Reading a nanobody interface on a Serratia leucine rich repeat variant

The surface this nanobody covers is a run of helices and their connecting loops on a leucine rich repeat variant from Serratia, shown here as what may be a single domain. One stretch offers aromatic and aliphatic side chains, and the next is crowded with lysines and arginines. All structures and binding effects below, however believable, are computed rather than measured.

The target: MINSAKEFITLRESDNPDDYHRAIHEDIHADVWDDVIDNHPDMKVWIIANKNVPLRILKKLVNDQNKDVRFSIAMKRKLDFDLFDKLASDEDYSVRLCIARNKKVPTEILKKLSNDHEETIREVANQKLGN

The starting nanobody: QVKLEESGGGLVQAGGSLRLSCAASERDLFRGSTAWFRQAPGAEREFVAVINWILGTTYYADSVKGRFTISRDNAKVTVYLQMNNLKREDTAVYFCAVPDNDDFEPKEEDVHYWGQGTQVTVSS

The predicted pose of the binder on its target:
């Protein structure tokens, strides 16, 4: 269990691959998520990469100004429909493409993406729909 | 059409080196994770290495750790696999791959785009 933002950051900044593994796979104490987000904004993509990241944290970050943060959210398979819908309308091409590629993307979101203004996104969506 | 194109394969003596390259036809394709897989004759395709652009991380299969280095160019359009101290066991077709998740060791089933592959042959 990771019990502080300092512990999390130490693991991420370590030269030891086992420490990176801990940062991605270990449970994080409930108040650490918010501490990292509020006080260590450069670590947002790393906290999102943790396999135990709560849905509430993803929703808190979905409007982040940094497209890398939004892209990291789009890679998660635990998204709910509202997160899929919001990210499928993202201004950034790579975020929308990531949603189209996501294995858990709902059919309704694929239908939306089949009308995307970018040809590559339409192609991925149509292929998954069987069109 | 999105395409991944590998290059740099060939015949090399054991102990030698090769550098593989993977170029994408679509911008931002390498924004997340990019991986290398390989398939020896008669074997299943296996994970070799992965780089995650956003996380700034690399991960290697145990069989190549310390000998292979995955990297990318500064223009962010090409991913490389530097293969040093090659062994006969490294003989395989090497594939560039773009997975659809951020897993530390991507599985073959999670790969969205595959390259055509490039042959690496290590002679005794």
């Amino acid at each position: 269990m990771i019990n502080s933002a300092k512990e999390f950051i130490t693991l991420r900044e370590s030269d030891n691959p086992d420490d990176y593994h801990r940062a991605i796979h270990e449970d994080i104490h409930a108040d650490v998520w918010d501490d990292v987000i509020d006080n260590h904004p450069d670590m947002k993509v790393w906290i999102i990469a943790n396999k135990n990241v709560p849905l509430r944290i993803l929703k808190k970050l979905v409007n982040d100004q940094n497209k890398d943060v939004r892209f990291s959210i789009a890679m998660k398979r635990k998204l709910d429909f509202d997160l899929f819908d919001k990210l499928a309308s993202d201004e950034d091409y790579s975020v929308r493409l990531c949603i189209a590629r996501n294995k858990k993307v709902p059919t309704e979101i694929l239908k939306k993406l089949s009308n995307d203004h970018e040809e590559t996104i339409r192609e991925v969506a149509n292929q998954k729909l069987g069109n | 059409q999105v395409k991944l194109e590998e290059s740099g394969g060939g015949l090399v003596q054991a102990g030698g080196s090769l550098r593989l390259s993977c170029a994408a036809s679509e911008r931002d394709l390498f924004r997340g994770s990019t991986a290398w897989f390989r398939q020896a004759p008669g074997a299943e395709r296996e994970f070799v290495a992965v780089i995650n652009w956003i996380l700034g991380t690399t991960y290697y299969a145990d069989s190549v750790k310390g000998r292979f280095t995955i990297s990318r160019d500064n223009a962010k359009v090409t991913v490389y696999l530097q293969m040093n101290n090659l062994k006969r066991e490294d003989t395989a077709v090497y594939f560039c791959a773009v997975p659809d998740n951020d897993d530390f060791e991507p599985k073959e089933e999670d790969v969205h785009y595959w390259g055509q592959g490039t042959q690496v042959t290590v002679s005794s």

Numbering runs sequentially along each chain, without an antibody scheme. Every edit is to the binder, and each mutant is built on and compared with the baseline, the best design up to that point.

What happens with V98T, in CDR3, where the valine only grazes target R101? The edit is predicted to be tolerated, with no real gain, and is not kept. The threonine hydrogen bonds to R101, while binder L55 loses a backbone hydrogen bond to target W46, so the changes may cancel.

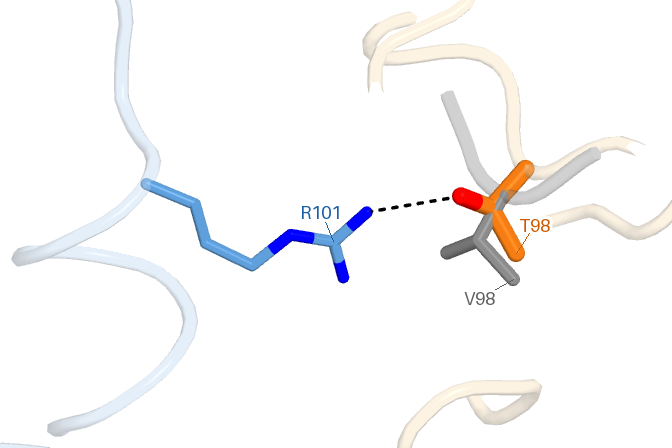
V98T beside target R101, with the old side chain gray, the new one orange and the target's residues blue. Each close-up shows one of several predicted models, with close polar atoms joined by dashes; the description keeps to bonds found in a majority of the models.

How about R27F+I54W? In CDR1, R27 brushes target Y93 and E118, and in CDR2, I54 rests against target V45, D68 and F71. This pair is expected to reduce affinity sharply. No reliable bound structure emerges. Tryptophan may be too large for the isoleucine's place, but either edit could be responsible.

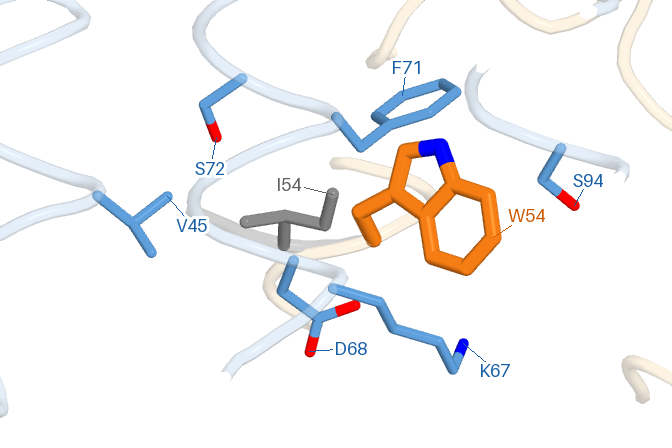
I54W among target V45, K67, D68, F71, S72 and S94.

What does D110Y do to a CDR3 aspartate that forms salt bridges with target R77 and K103? It is predicted to be damaging. The tyrosine lies against R77, but the salt bridges go, as does the backbone hydrogen bond from binder E109 to K103. Ring contact seems a poor substitute for charge pairing here.

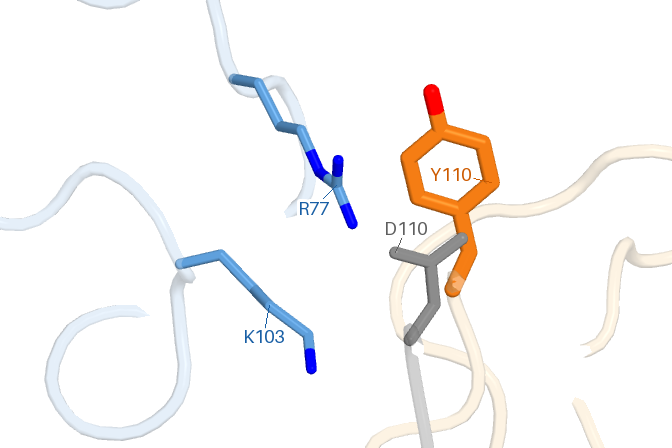
D110Y with target R77 and K103.

Where does D28L+H112I lead, given that D28 in CDR1 touches target S94 and H112 in CDR3 leans on target R101? The mutant is predicted to be severely damaging, and it cannot be placed on the target with confidence. Both edits put hydrocarbon beside polar partners, a possible cost that cannot be assigned to one or the other.

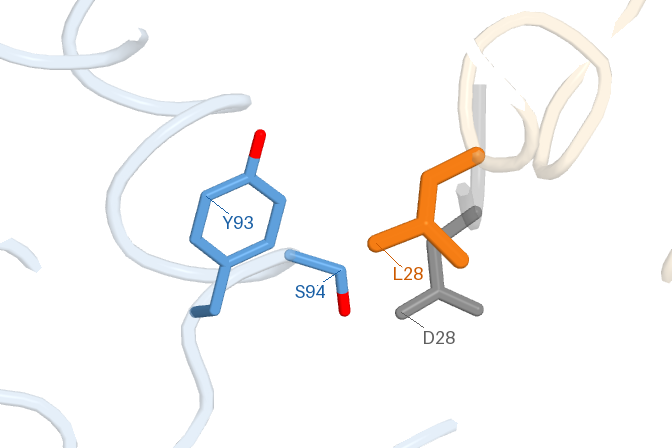
D28L near target Y93 and S94.

What of P106V, at a CDR3 proline with no lasting target contact? It is expected to enhance affinity, and it becomes the baseline. The valine makes no lasting contact either, so the interface offers no explanation. Releasing proline's backbone constraint may let the loop settle differently.

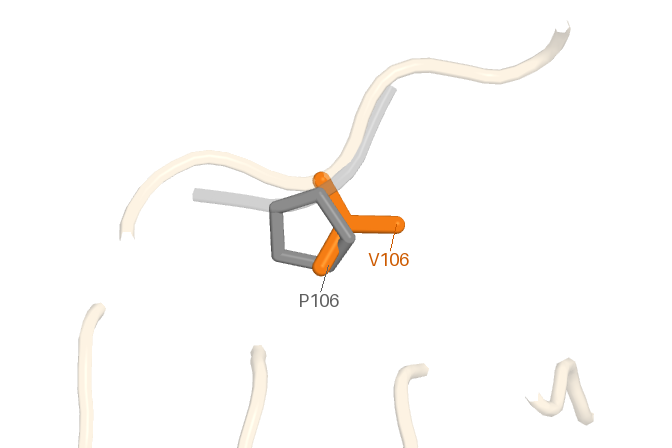
P106V, with no target residue close enough to be drawn.

How does D100W fare, replacing a CDR3 aspartate that pairs with target R77 and touches R101? Affinity is expected to fall, and the edit is set aside. The tryptophan spreads across target R101, N102 and K103. On this baseline, that broader contact apparently fails to repay the lost salt bridge.

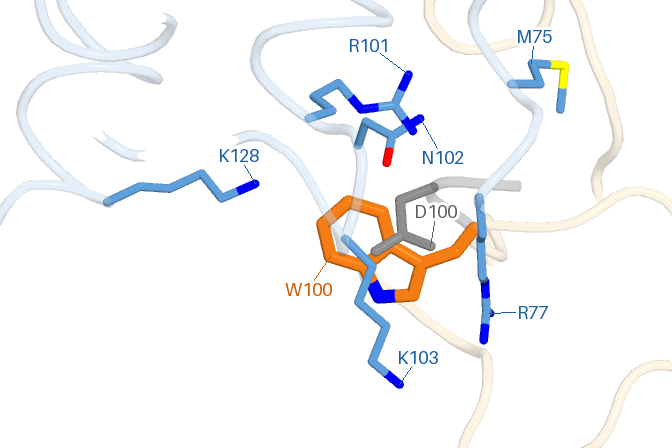
D100W among target M75, R77, R101, N102 and K103.

What follows from R31K+L55V? R31 in CDR1 pairs with target D68 and lies against F71 and the like-charged K67, while L55 in CDR2 covers target V45, W46 and A49. The combination is predicted to be damaging. The lysine keeps D68 and F71 and adds bonds to target D92 and S94, but no longer packs against K67. The valine gains a backbone hydrogen bond to target R12 and loses A49. Elsewhere, binder T57 and D102 gain packing while F104 leaves target Y20. Smaller side chains may fill this surface less well, though neither edit is isolated.

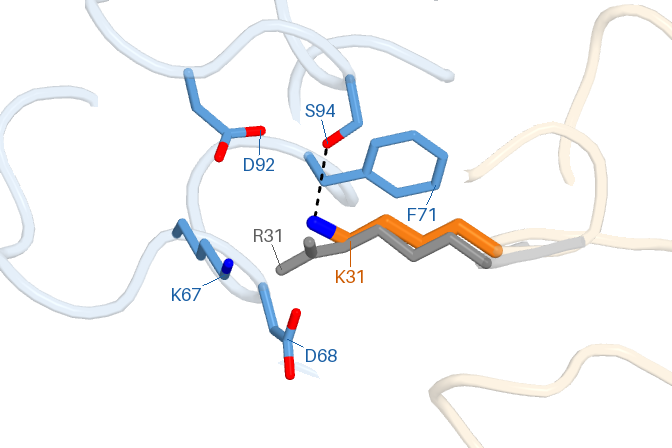
R31K with target K67, D68, F71, D92 and S94.

And R31K+L55D, which replaces the same arginine beside target D68 and the same leucine over V45, W46 and A49? A steep drop in affinity is expected, with no dependable bound structure. Only position 55 differs from the previous mutant, so aspartate accounts for the further decline, probably because charge sits badly on a nonpolar patch.

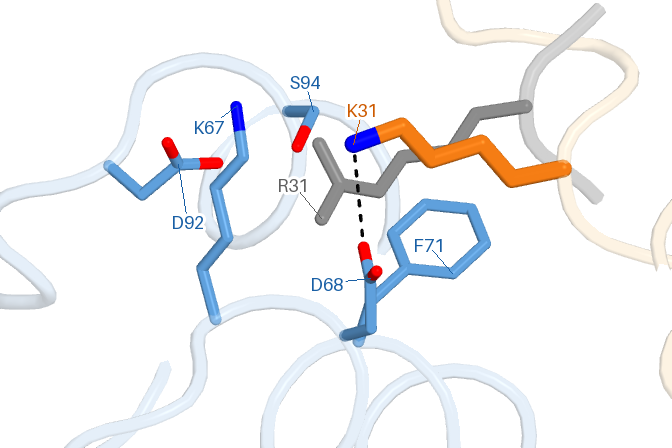
R31K, from R31K+L55D, near target K67, D68, F71, D92 and S94.

What comes of D100W+K107R+H112D, all in CDR3? D100 pairs with target R77 and touches R101, K107 has no stable partner, and H112 rests on R101. Together they are predicted to be advantageous, and all three enter the baseline. W100 lies along target R77, R101, N102 and K103, D112 forms a salt bridge with R101, and R107 sits near the like-charged R77. Binder P99 gains a backbone hydrogen bond to R101 and D103 pairs with R77, although N101 loses its packing on R77 and D110 its bridge to K103. Since D100W alone is unfavorable, its companions make the difference, perhaps by helping the loop find new partners for these arginines.

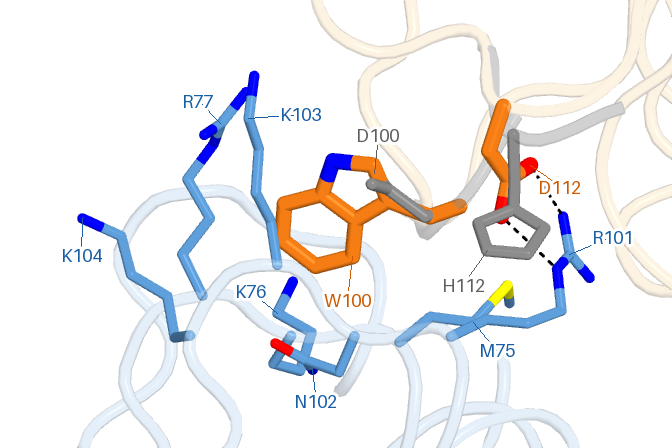
D100W and H112D with target M75, K76, R77, R101, N102 and K103.

What should we expect of T58W+D112E, when T58 in CDR2 has no regular contact and D112 pairs with target R101? The mutant is predicted to be damaging. W58 makes a backbone hydrogen bond to target Y20, E112 keeps the salt bridge and adds packing, and binder L29 and T57 gain contact with target R101 and W46, respectively. These contacts do not explain the decline.

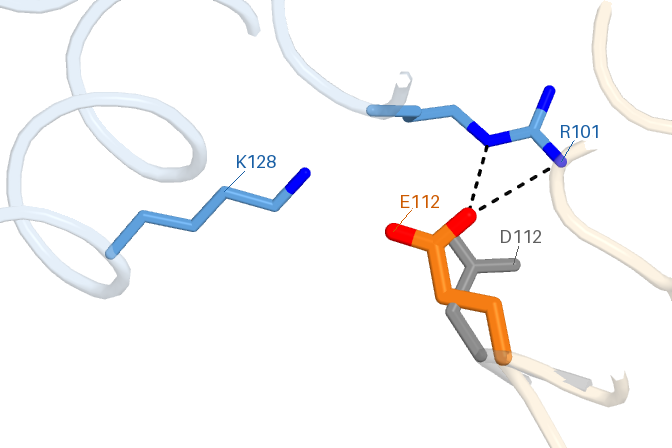
D112E with target R101 and K128.

How does S33L+T57I compare? S33 in CDR1 makes no consistent target contact, and T57 in CDR2 touches target Y20. This pair is expected to enhance affinity and is carried forward. I57 reaches both Y20 and W46, L33 still has no steady partner, and binder R27 gains a salt bridge with target E118. Isoleucine plausibly suits those aromatic rings better than threonine, but L33 could also contribute by shaping the binder.

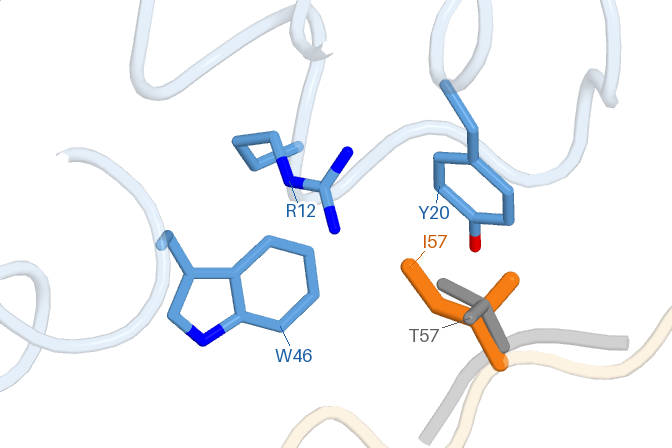
T57I with target R12, Y20 and W46.

What about I54L, where the isoleucine now sits against target V45 and F71? The swap is predicted to be tolerated, and the baseline stands. Leucine keeps F71 and trades V45 for D68, while binder R27 loses its contacts with target Y93 and E118. A hydrophobic side chain of the same size seems to serve about equally well.

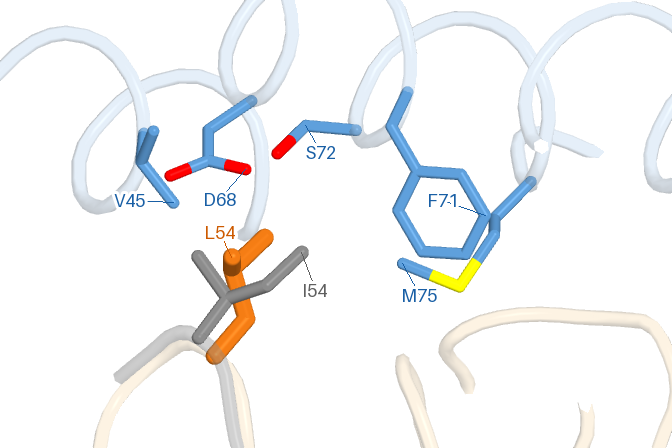
I54L among target V45, D68, F71, S72 and M75.

Where does E26N+W100E+N101Q leave us? E26 in CDR1 packs and hydrogen bonds with target Y93 and T120, W100 covers target R77 and R101 through K103, and binder N101 skims target M75 and R77. These edits are expected to reduce affinity. N26 retains only a hydrogen bond to T120, and Q101 remains marginal. E100 keeps much of the packing, bonds to the K103 backbone and pairs with R77, but binder D103 loses its own bridge to R77. The new charge pair may merely replace an old one while the hold on Y93 loosens, even with binder D28 now touching that ring.

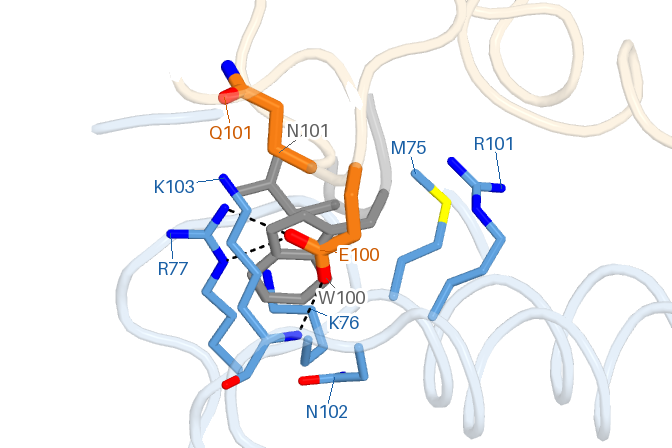
W100E and N101Q with target M75, K76, R77, R101, N102 and K103.

What does I54M+W100Y+D102L bring? I54 touches target V45 and F71, W100 covers R77 and R101 through K103, and D102 in CDR3 lies against target M75 and pairs with K76. The prediction is that this mutant is strongly damaging. M54 keeps its position's contacts and adds D68. Y100 leaves K103 and hydrogen bonds to target N102 and the backbone of A74 and C98, while L102 meets target A49, S72 and M75. The salt bridges from binder 102 to K76 and from D103 to R77 vanish, which may outweigh the additions, though no single edit can be blamed.

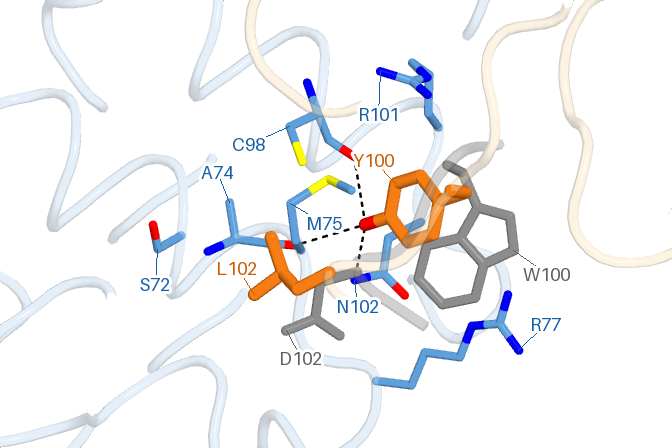
W100Y and D102L among target S72, A74, M75, R77, C98, R101 and N102.

What does L55D do by itself, with the leucine resting on target V45 and W46? It is expected to reduce affinity greatly. The aspartate finds a salt bridge with target R12 and still touches W46, but loses V45. As with R31K+L55D, the likely cost is replacing hydrophobic cover with a charge that prefers water.

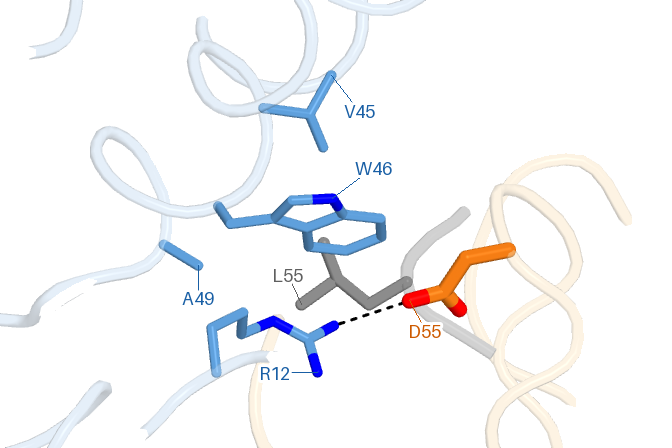
L55D with target R12, V45, W46 and A49.

And what of D112N, at the aspartate paired with target R101? Little change in affinity is expected, so D112 stays. The asparagine packs against R101 and hydrogen bonds to it, including to its backbone. A short polar side chain can apparently stand in for the salt bridge.

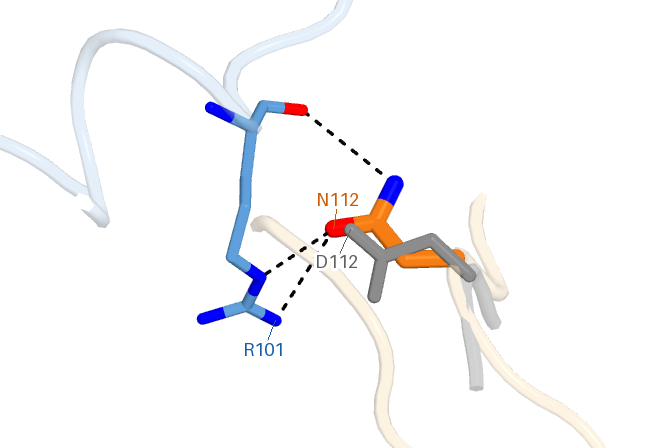
D112N beside target R101.

The best design is therefore the baseline carrying S33L+T57I+D100W+P106V+K107R+H112D. It has a confidently modelled interface and is predicted to bind far better than the starting nanobody.

Its sequence: QVKLEESGGGLVQAGGSLRLSCAASERDLFRGLTAWFRQAPGAEREFVAVINWILGITYYADSVKGRFTISRDNAKVTVYLQMNNLKREDTAVYFCAVPWNDDFEVREEDVDYWGQGTQVTVSS

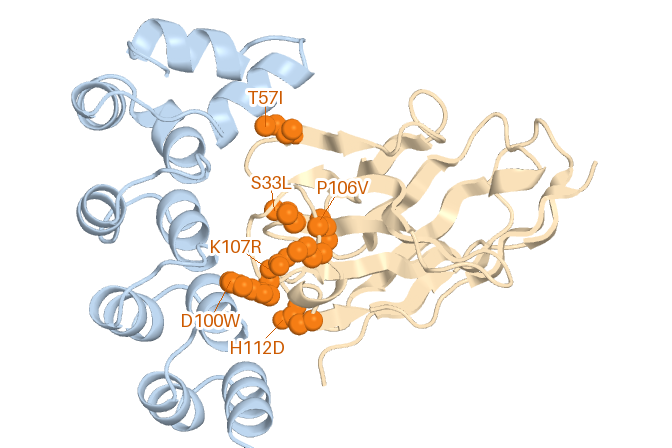
The whole final complex, with the target pale blue, the binder pale orange and the side chains that differ from the start as orange spheres.

What, then, does this target want? The predictions favor medium-sized hydrophobic side chains in CDR2: isoleucine or leucine at 54 against target F71, leucine at 55 over V45 and W46, and isoleucine at 57 against Y20 and W46. In CDR1, they favor keeping E26 by target Y93 and T120, D28 by S94, and R31 by D68 and D92, although these are only altered in combinations.

Against the target's basic stretch of K51, K76, R77 and R101, they favor aspartates at binder 102, 103 and 110, and aspartate or asparagine at 112. Tryptophan at 100 is favored only in the company of the edits at 107 and 112, and valine is preferred to proline at 106 despite making no steady contact. They argue against aspartate at 55, against trading CDR3 salt bridges for packing alone and, less certainly, against tryptophan at 54.